# Reading an antibody interface on MobC

The surface this antibody Fv covers spans helices, strands and loops of molybdopterin-guanine dinucleotide biosynthesis protein MobC, from Enterobacterales. It mixes basic side chains with nonpolar patches and exposed backbone.

Target sequence: MCLNHGTIKISLWGITSDGLAVVLTLDDKIFPARFEPSKITGWTLEHHLDNQAARLILEKKGASGWINGDRASFLSQFQVKHRPDGLLTLPDGNVIAIETERRLKTRARYQSIIASHLLARTRKQWIYVFYVVPDPQKKRALELLFDSIRHVIINHQHIQLEARHRNVFRIYTLAELERIELENYS

Starting antibody: VH: EVQLVESGGGLVQPGRSLRLSCTASGFTIRDHYMSWVRQAPGKGLEWVAEITHELGIDHTEYAESVKGRFTISRDDSKSIVYLQMNSLRTEDTALYYCTRDNWDYRDRSSSSSDYEAVWGKGTTVTVSS VL: DIQMTQSPSSVSASVGDRVTITCRASQSVNHGLNWYQQKPGKAPKLLIYAASNLYSGVPSRFSGSGSGTDFTLTISSLQPEDFASYFCQQYQFAPPTFGGGTKVEME

Backbone model:
């Protein structure tokens, strides 16, 4: 089975856990120490590969301090309703959240996610959210969806969003992510 | 010119109250994180409280050492940040600074000076019998 | 709260000396650490953010290093204007907390 991941081509040649681990040893810290191939679905595997590809691209550009969003302690450490897929620290010290998105959610679901991210930003936990999508069609669709979300609901109140709130959410394909320039790493 | 000027410090007895004021000029305080930071004599700095307006409401945070006793607030029309200090203790004795930090300030200003952290000169609070 | 332990508490140095100040966090703060300079009677000034990044307008003789729990501020060649107190501050987790400070004094 061959998977394309931005500019990285990944071939799944093994039928055993050892074979899969060999193909995925580009950074074995990305996968759990215990890998059970029989419990991996195509959707779950592709999501994890996208997440790690985004991480590696950004780390090559100088990002560091990866925190995996699915850690058991994440919610207690950051006290958020929605956990991102990961956190990275940019060279300028700004923390960003990473969201890998292969399948778009409903408008109502994104309103809740946006509110959670904006509240986390207000508490100085991370400043931007990078959405990483597989192709330009999904990028365009997600951009249109985020542009259409004009309010969120916080404490049972409708809160009007401003342009500065929209600017928190940056949407890239993996190919675009490889080409961006992270601000001043001096 | 961006400036922060603190006032309201003084000598008070333990258990009493005092209100500090921070008068800001040259910027809109509602658009920023405004904080109080204190420095006890011969000691380091201690963050005390902060306030910002975001998502339709004011958000406040407090150091555990002052929670329940101190209240930060803001009067946007007068451009003043307040710190109401109740049930004062001798360990609250310090020089109190008002600050504007540079967190999350991004696409809302055309001036590079809006990205700078700004500190006042401080006002002294002495709590003793 | 995250405790920030700073050392030494003071150092006597001469113009031209290399000065090194350390700061230790009670738990990992990744790169979320600032260094401030404070002169007597003045408010603190930001020198270094994110452990190692020079703030705009800060001379290149100042440098920061470290991550996680152990951090260092270095002044490569001390100048007369550098006699001051220096503080680290973590901002990775609320509440932000400061080190106890290091006073750099003329020998």
């Amino acid at each position: 089975m061959c998977l394309n991941h931005g500019t990285i081509k990944i071939s799944l040649w093994g039928i055993t856990s050892d074979g899969l681990a060999v193909v995925l040893t580009l950074d074995d810290k990305i996968f759990p120490a215990r890998f059970e191939p029989s419990k991996i679905t195509g959707w779950t595997l592709e999501h994890h590969l996208d997440n790690q590809a985004a991480r590696l691209i950004l780390e090559k550009k100088g990002a560091s301090g990866w925190i995996n969003g699915d850690r058991a302690s994440f919610l207690s450490q950051f006290q958020v309703k929605h956990r991102p897929d990961g956190l990275l620290t940019l060279p300028d010290g700004n923390v960003i959240a990473i969201e890998t998105e292969r399948r778009l959610k409903t408008r109502a679901r994104y309103q809740s996610i946006i509110a959670s991210h904006l509240l986390a930003r207000t508490r100085k936990q991370w400043i931007y959210v990078f959405y990483v999508v597989p192709d330009p069609q999904k990028k365009r669709a997600l951009e249109l969806l985020f542009d259409s979300i004009r309010h969120v609901i916080i404490n049972h109140q409708h809160i009007q969003l401003e342009a500065r709130h929209r600017n928190v959410f940056r949407i890239y394909t993996l190919a675009e992510l490889e080409r961006i320039e992270l601000e001043n790493y001096s | 010119e961006v400036q922060l000027v603190e006032s309201g410090g003084g000598l008070v007895q333990p258990g009493r109250s005092l209100r500090l004021s921070c008068t800001a000029s040259g910027f809109t305080i509602r658009d920023h994180y405004m904080s109080w930071v204190r420095q006890a004599p011969g000691k380091g700095l201690e963050w005390v409280a902060e306030i910002t307006h975001e998502l339709g409401i004011d958000h406040t945070e407090y150091a555990e050492s002052v929670k329940g006793r101190f209240t930060i607030s803001r009067d946007d029309s007068k451009s003043i940040v307040y710190l109401q200090m109740n049930s004062l203790r001798t360990e609250d004795t310090a020089l109190y600074y008002c600050t504007r930090d540079n967190w999350d300030y991004r696409d809302r200003s055309s001036s590079s000076s809006d990205y700078e952290a700004v500190w006042g000169k401080g006002t002294t609070v002495t709590v003793s019998s | 709260d995250i405790q920030m332990t700073q050392s030494p508490s003071s150092v006597s140095a001469s113009v031209g000396d290399r000065v090194t100040i350390t700061c230790r966090a009670s738990q990992s703060v990744n790169h979320g650490l600032n260094w401030y300079q404070q002169k007597p009677g003045k408010a603190p000034k930001l020198l270094i953010y994110a452990a190692s990044n020079l703030y705009s307008g800060v001379p290149s003789r100042f440098s920061g290093s470290g991550s996680g729990t152990d951090f260092t501020l270095t002044i490569s060649s001390l100048q007369p204007e550098d006699f001051a107190s220096y503080f680290c501050q973590q901002y990775q987790f609320a509440p932000p907390t400061f080190g106890g400070g290091t006073k750099v004094e003329m020998e």

Numbering runs sequentially along each chain, and antibody residues are marked heavy or light. Every structure and outcome here is a computed prediction, untested by experiment.

## Round 1: light Tyr49Asn

Light Tyr49, in the framework, grazes target Asp92. Does asparagine favour binding or disfavour it?

Result: Neither, the prediction suggests, so the starting antibody remains the working design. Asparagine makes no lasting contact, and the ring probably contributes little.

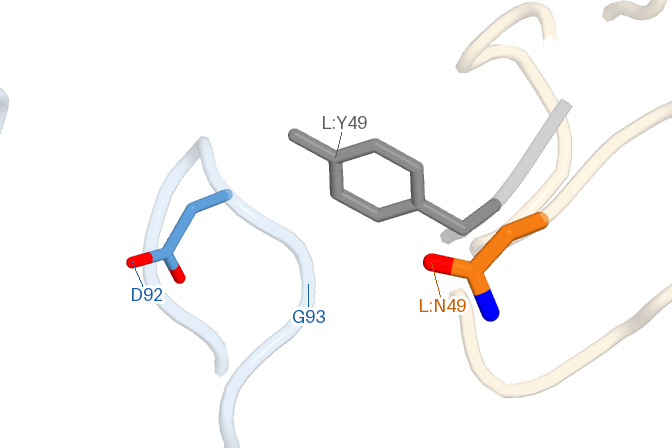
Light Tyr49Asn beside target Asp92 and Gly93, with the old side chain gray, the new one orange and target residues blue. These views use one predicted model apiece and draw its polar contacts as dashes; only those that persist from model to model count as bonds in the text.

## Round 2: heavy Arg108Gly, light Asn53Lys

Heavy Arg108 in CDR-H3 lies near the like-charged target Arg164, while light Asn53 in CDR-L2 brushes target Pro91 and Asp92. Would glycine and lysine be an upgrade?

Result: No, more of a predicted wash, and neither is kept. Neither holds a contact. Heavy Asp104 loses its salt bridge to target Arg121, perhaps offsetting any relief from repulsion.

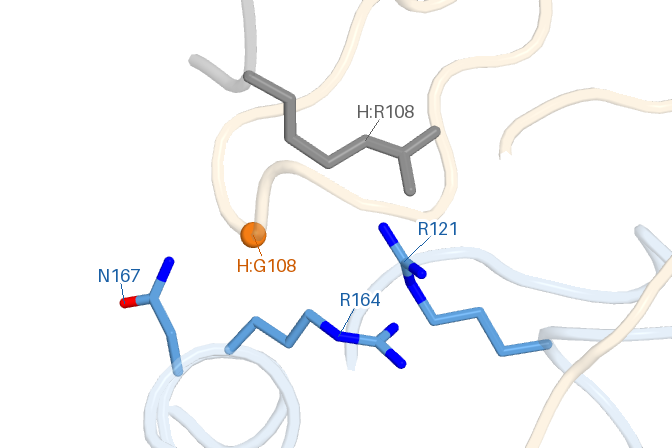
Heavy Arg108Gly near target Arg121, Arg164 and Asn167, with the old binder overlaid on the new pose.

## Round 3: heavy Trp103Tyr, heavy Arg106Pro

In CDR-H3, heavy Trp103 hydrogen-bonds to the target's Arg121 backbone and rests against its Lys124, Trp126 and Ile127. Heavy Arg106 skims that isoleucine. Tyrosine and proline: gain, loss or wash?

Result: A predicted loss. Tyrosine keeps the hydrogen bond but misses target Trp126, while proline meets target Tyr128. The smaller ring or a stiffened loop could be responsible.

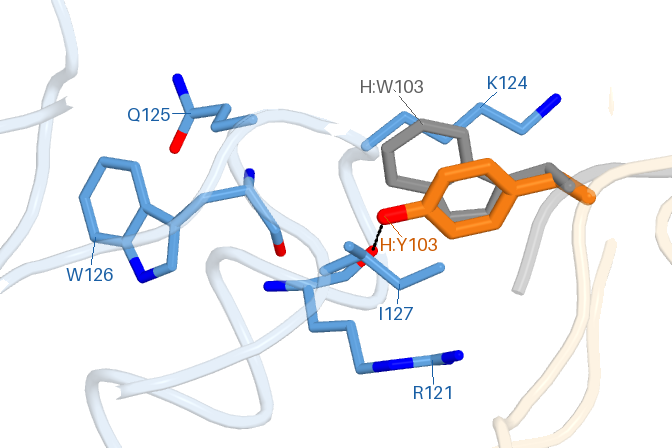
Heavy Trp103Tyr among target Arg121, Lys124, Trp126 and Ile127.

## Round 4: light Ala50Leu

Light Ala50 in CDR-L2 sits against target Gly93. Does leucine make the antibody stickier?

Result: No, about equally sticky as modelled, so alanine stays. Leucine only grazes target Asp92 and Gly93, apparently finding no pocket to fill.

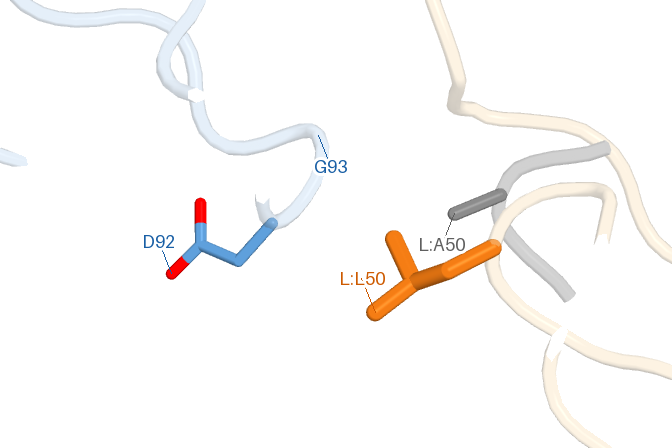
Light Ala50Leu near target Asp92 and Gly93, with the old binder overlaid on the new pose.

## Round 5: light Ser52Asp, light Asn53Lys

In CDR-L2, light Ser52 has no regular partner, and light Asn53 brushes target Pro91 and Asp92. Do these charged replacements favour binding?

Result: Predicted binding hardly moves, and both are dropped. Lysine hydrogen-bonds to the target's Pro91 backbone and lies against its Asp92, while the new aspartate stays unengaged. Added contacts need not bring a benefit.

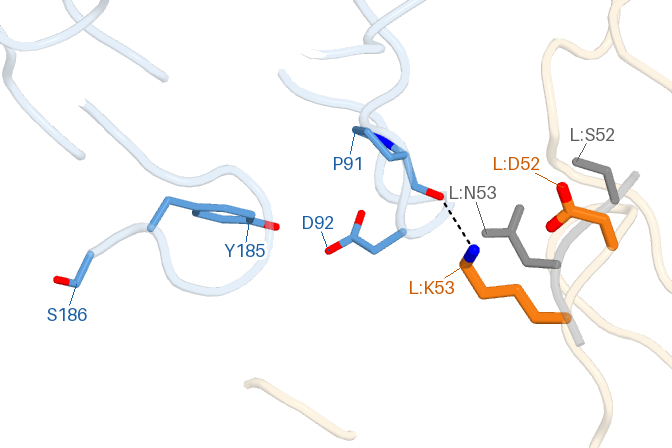
Light Asn53Lys and Ser52Asp with target Pro91, Asp92, Tyr185 and Ser186.

## Round 6: heavy Tyr33Thr, heavy Asp101Lys

Heavy Tyr33 in CDR-H1 leans on target Thr122 and Lys124, hydrogen-bonding to the former's backbone. Heavy Asp101 in CDR-H3 salt-bridges that lysine. Suppose we swap in threonine and lysine: is that an upgrade?

Result: No, a large predicted downgrade. The antibody cannot be placed reliably, so its contacts are unknown. Removing the ring and facing target Lys124 with a positive charge are both plausible causes.

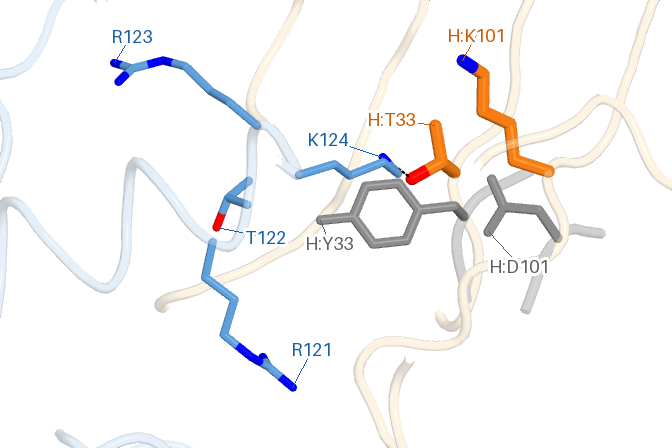
Heavy Tyr33Thr and Asp101Lys with target Arg121, Thr122, Arg123 and Lys124.

## Round 7: light Pro96Tyr

Light Pro96 in CDR-L3 has no consistent contact with the target. A quick check on tyrosine: gain, loss or wash?

Result: A large predicted gain, and the mutation enters the working design. Tyrosine reaches target Lys124, already paired with heavy Glu50 and Asp101. An aromatic ring suits lysine's long hydrocarbon stem and probably helps enclose it.

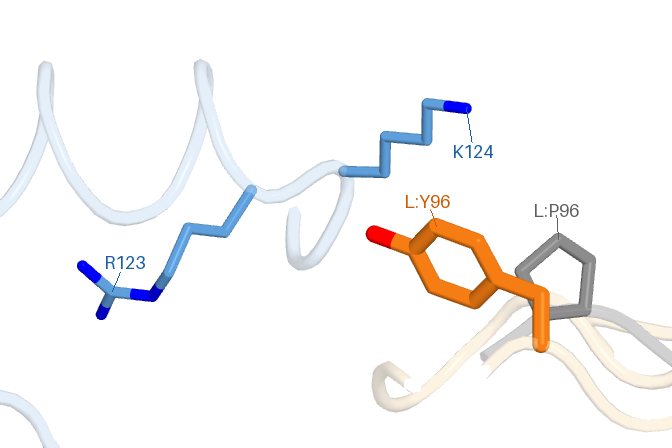
Light Pro96Tyr beside target Arg123 and Lys124.

## Round 8: light Gln92Thr, light Phe93Ala

In CDR-L3, light Gln92 skims target Phe78 and Arg123 through Gln125, while light Phe93 rests on target Gln77 and Phe78. Do smaller side chains make the antibody stickier?

Result: No, far less sticky by prediction. Threonine makes only glancing contacts, and alanine holds none. Losing aromatic contact with the helix is a likely cost, although the two mutations are not separated.

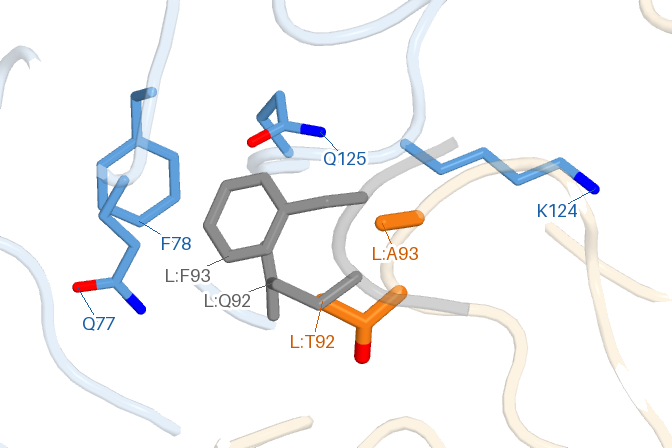
Light Gln92Thr and Phe93Ala with target Gln77, Phe78, Lys124 and Gln125.

## Round 9: heavy Leu55His, light Asn53Tyr

Heavy Leu55 in CDR-H2 nestles among target Leu118, Leu119, Ile154, Ile159 and His165. Light Asn53 now hydrogen-bonds to the target's Asp92 backbone. Do histidine and tyrosine favour binding or disfavour it?

Result: Neither, as computed, so the working design stands. Histidine trades the nonpolar patch for hydrogen bonds with target Arg164 and His165, which heavy Glu54 relinquishes. Tyrosine bonds to the target backbone at Pro91 and Gly93. Gains and losses may cancel.

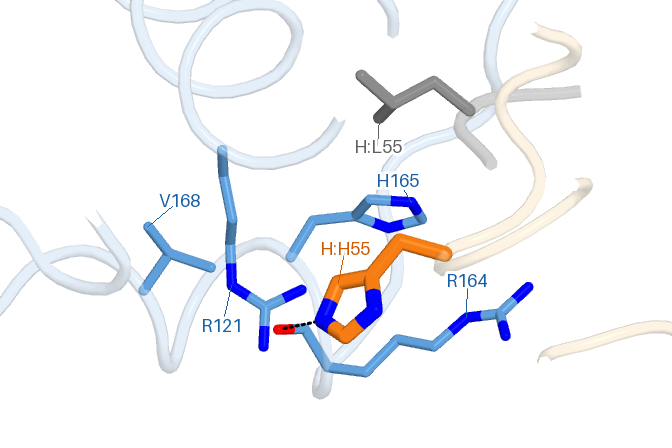
Heavy Leu55His near target Arg164 and His165, with the old binder overlaid on the new pose.

## Round 10: heavy Asp104Leu, light Asn30Leu

Heavy Asp104 in CDR-H3 now lacks a stable partner, and light Asn30 in CDR-L1 touches target Ile67. Would leucine at both be an upgrade?

Result: Yes, a predicted upgrade, and both carry forward. Light Leu30 spans target Ile67 and Val95, plausibly a better nonpolar match. Heavy Leu104 only grazes target Arg121, but heavy Asp107 and Arg108 pick up target Tyr128 and Asp92, respectively, so either mutation could contribute.

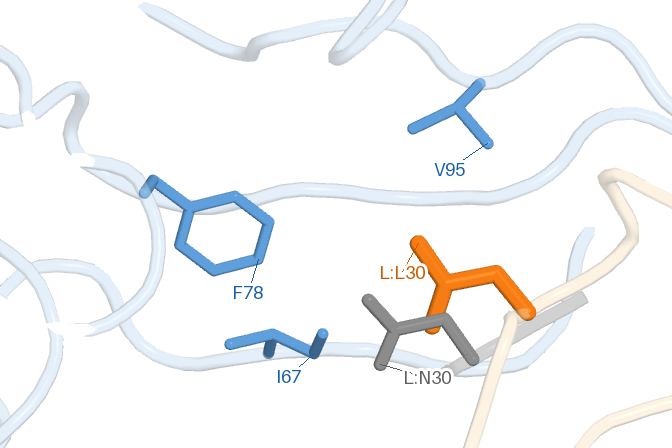
Light Asn30Leu with target Ile67, Phe78 and Val95.

## Round 11: heavy Tyr33Trp, light Gln92Asn

Heavy Tyr33 still engages target Thr122 and Lys124, and light Gln92 now hydrogen-bonds to the target backbone at Lys124 and Gln125. A larger ring and a shorter amide: gain, loss or wash?

Result: A large predicted loss. Tryptophan preserves tyrosine's contacts, while asparagine keeps only its own backbone's bond to target Gln125. The shorter side chain may fall out of reach, though the bulkier ring could also cause strain.

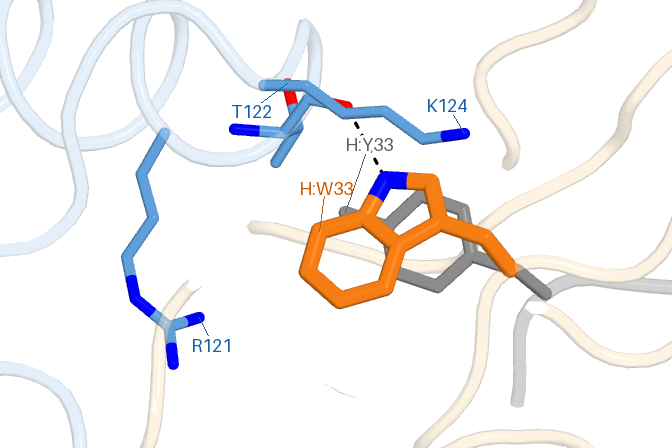
Heavy Tyr33Trp beside target Arg121, Thr122 and Lys124.

## Round 12: light His31Thr, light Gln92Arg

Light His31 in CDR-L1 rests on target Thr89, and light Gln92 bonds to target Lys124 and Gln125. Do threonine and arginine make the antibody stickier?

Result: Yes, stickier as modelled, and both join the working design. Threonine retains target Thr89 and adds a hydrogen bond to the target's Gly93 backbone. Arginine reaches the target's Lys124 backbone and lies along its Gln125. Heavy Ser109 also gains bonds to target Arg121 and Asn167, so the benefit may be distributed.

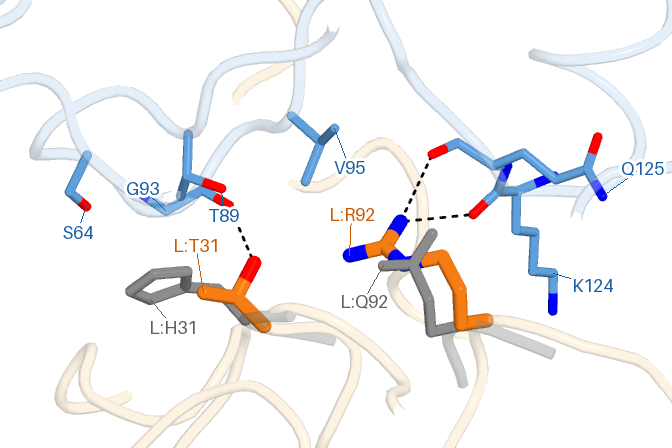
Light Gln92Arg and His31Thr with target Thr89, Gly93, Lys124 and Gln125.

## Round 13: heavy Asp107Thr, light Leu30Thr

Heavy Asp107 in CDR-H3 salt-bridges target Arg121 and hydrogen-bonds to target Tyr128. Light Leu30 covers target Ile67 and Val95. Does threonine at both favour binding or disfavour it?

Result: It strongly disfavours predicted binding. Heavy Thr107 exchanges those polar links for contact with target Ile127, and light Thr30 merely brushes target Ile67 and Thr89. Lost charge pairing and thinner nonpolar cover may both matter.

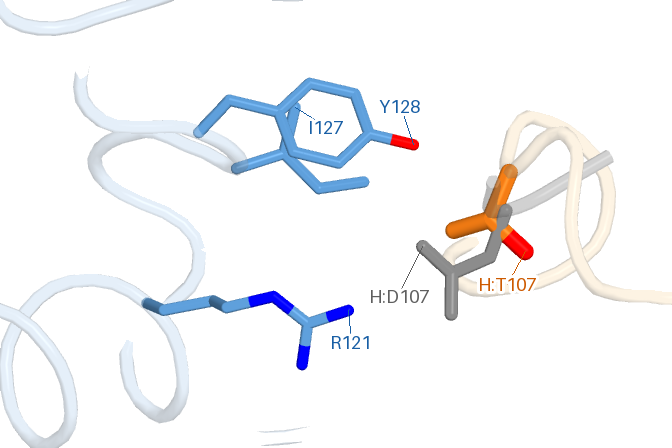
Heavy Asp107Thr with target Arg121, Ile127 and Tyr128.

## Round 14: light Thr31Leu

Light Thr31 touches the target's Thr89 and hydrogen-bonds to its Gly93 backbone. Suppose leucine takes its place: would that be an upgrade?

Result: No, a predicted downgrade. Leucine touches both residues but has no hydroxyl for the bond, which probably explains part of the drop. Heavy Trp103 and Ser109 also lose their bonds to target Arg121.

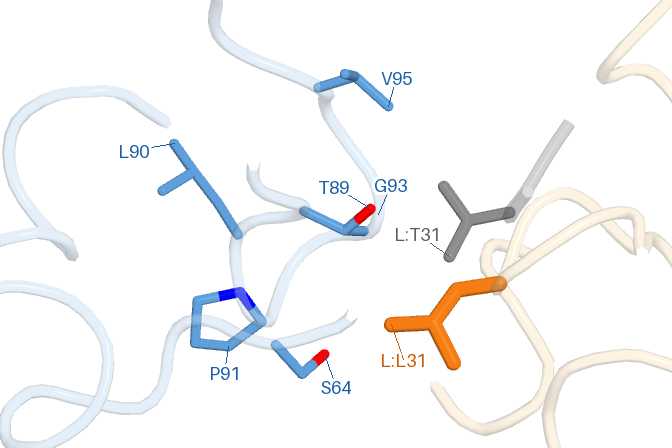
Light Thr31Leu among target Ser64, Thr89, Gly93 and Val95.

## Round 15: heavy Glu54Tyr, heavy Trp103Val

Heavy Glu54 in CDR-H2 touches the target's Thr122, salt-bridges its Arg164 and hydrogen-bonds to its His165. Heavy Trp103 engages target Arg121, Lys124, Trp126 and Ile127. Tyrosine and valine: gain, loss or wash?

Result: A predicted loss. The antibody shifts, and tyrosine hydrogen-bonds with target Arg164 and His165, while valine disengages. Those bonds seemingly cannot repay the missing indole and salt bridge.

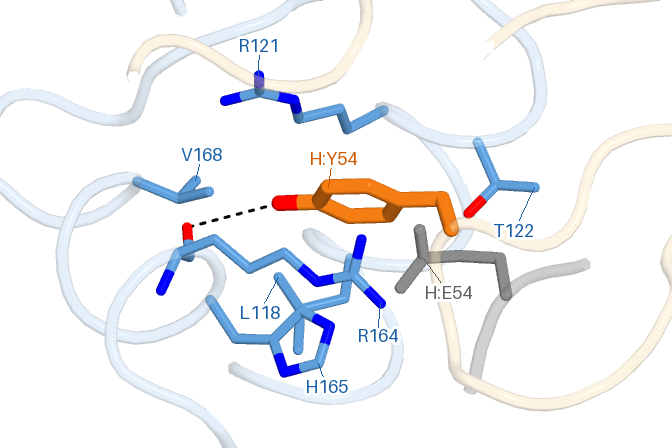
Heavy Glu54Tyr with target Arg121, Thr122, Arg164 and His165.

## Round 16: heavy Asp107Glu, light Tyr96Trp

Heavy Asp107 links target Arg121 and Tyr128, and light Tyr96 flanks target Lys124. Do larger versions of the same chemistry make the antibody stickier?

Result: No, less sticky by prediction. Glutamate keeps the salt bridge but loses target Tyr128, and neighbouring heavy Arg108 and Ser109 shed hydrogen bonds. Tryptophan still meets target Lys124. Either site may be sensitive to size.

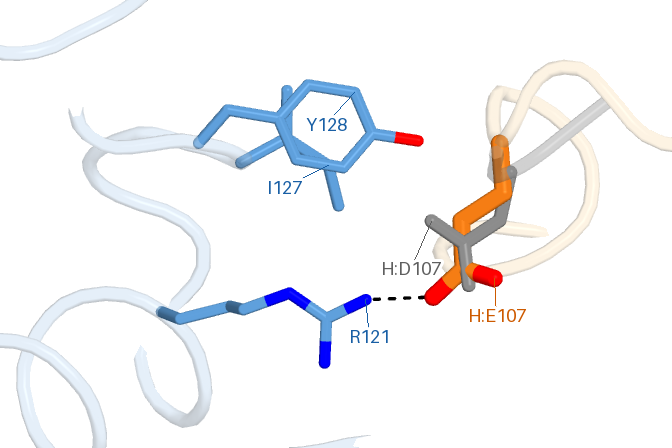
Heavy Asp107Glu with target Arg121, Ile127 and Tyr128.

## What this target wants

The best design is the working design from round 12, predicted to bind far better than the start. It carries heavy Asp104Leu and light Asn30Leu, His31Thr, Gln92Arg and Pro96Tyr.

Final antibody: VH: EVQLVESGGGLVQPGRSLRLSCTASGFTIRDHYMSWVRQAPGKGLEWVAEITHELGIDHTEYAESVKGRFTISRDDSKSIVYLQMNSLRTEDTALYYCTRDNWLYRDRSSSSSDYEAVWGKGTTVTVSS VL: DIQMTQSPSSVSASVGDRVTITCRASQSVLTGLNWYQQKPGKAPKLLIYAASNLYSGVPSRFSGSGSGTDFTLTISSLQPEDFASYFCQQYRFAPYTFGGGTKVEME

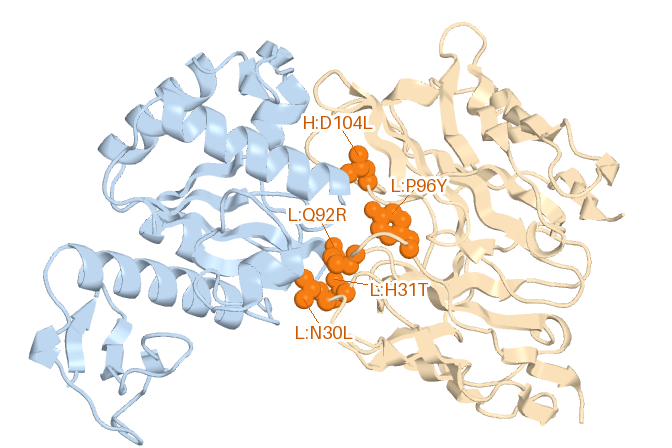
The whole final complex, with the target pale blue, the binder pale orange and side chains that differ from the start as orange spheres.

The predictions favour surrounding target Lys124 with acids, heavy Glu50 and Asp101, and aromatic rings, heavy Tyr33 and Trp103 and light Tyr91 and Tyr96. Light Tyr96 is the only gain isolated by a single mutation.

Around that centre, they favour acids at heavy 54 and 107, facing target Arg164 and Arg121. Nonpolar side chains suit light 30, against target Ile67 and Val95, and light 93, against target Phe78. Exposed target backbone appears to suit a small hydrogen-bond donor at light 31 and a long one at light 92.

They argue against leucine at light 31 and, on evidence from paired mutations, against shrinking heavy Trp103 or light Phe93, shortening light 92, reversing the charge of heavy Asp101, or enlarging residues that already fit. The changes tried in and beside CDR-L2 offer little predicted return.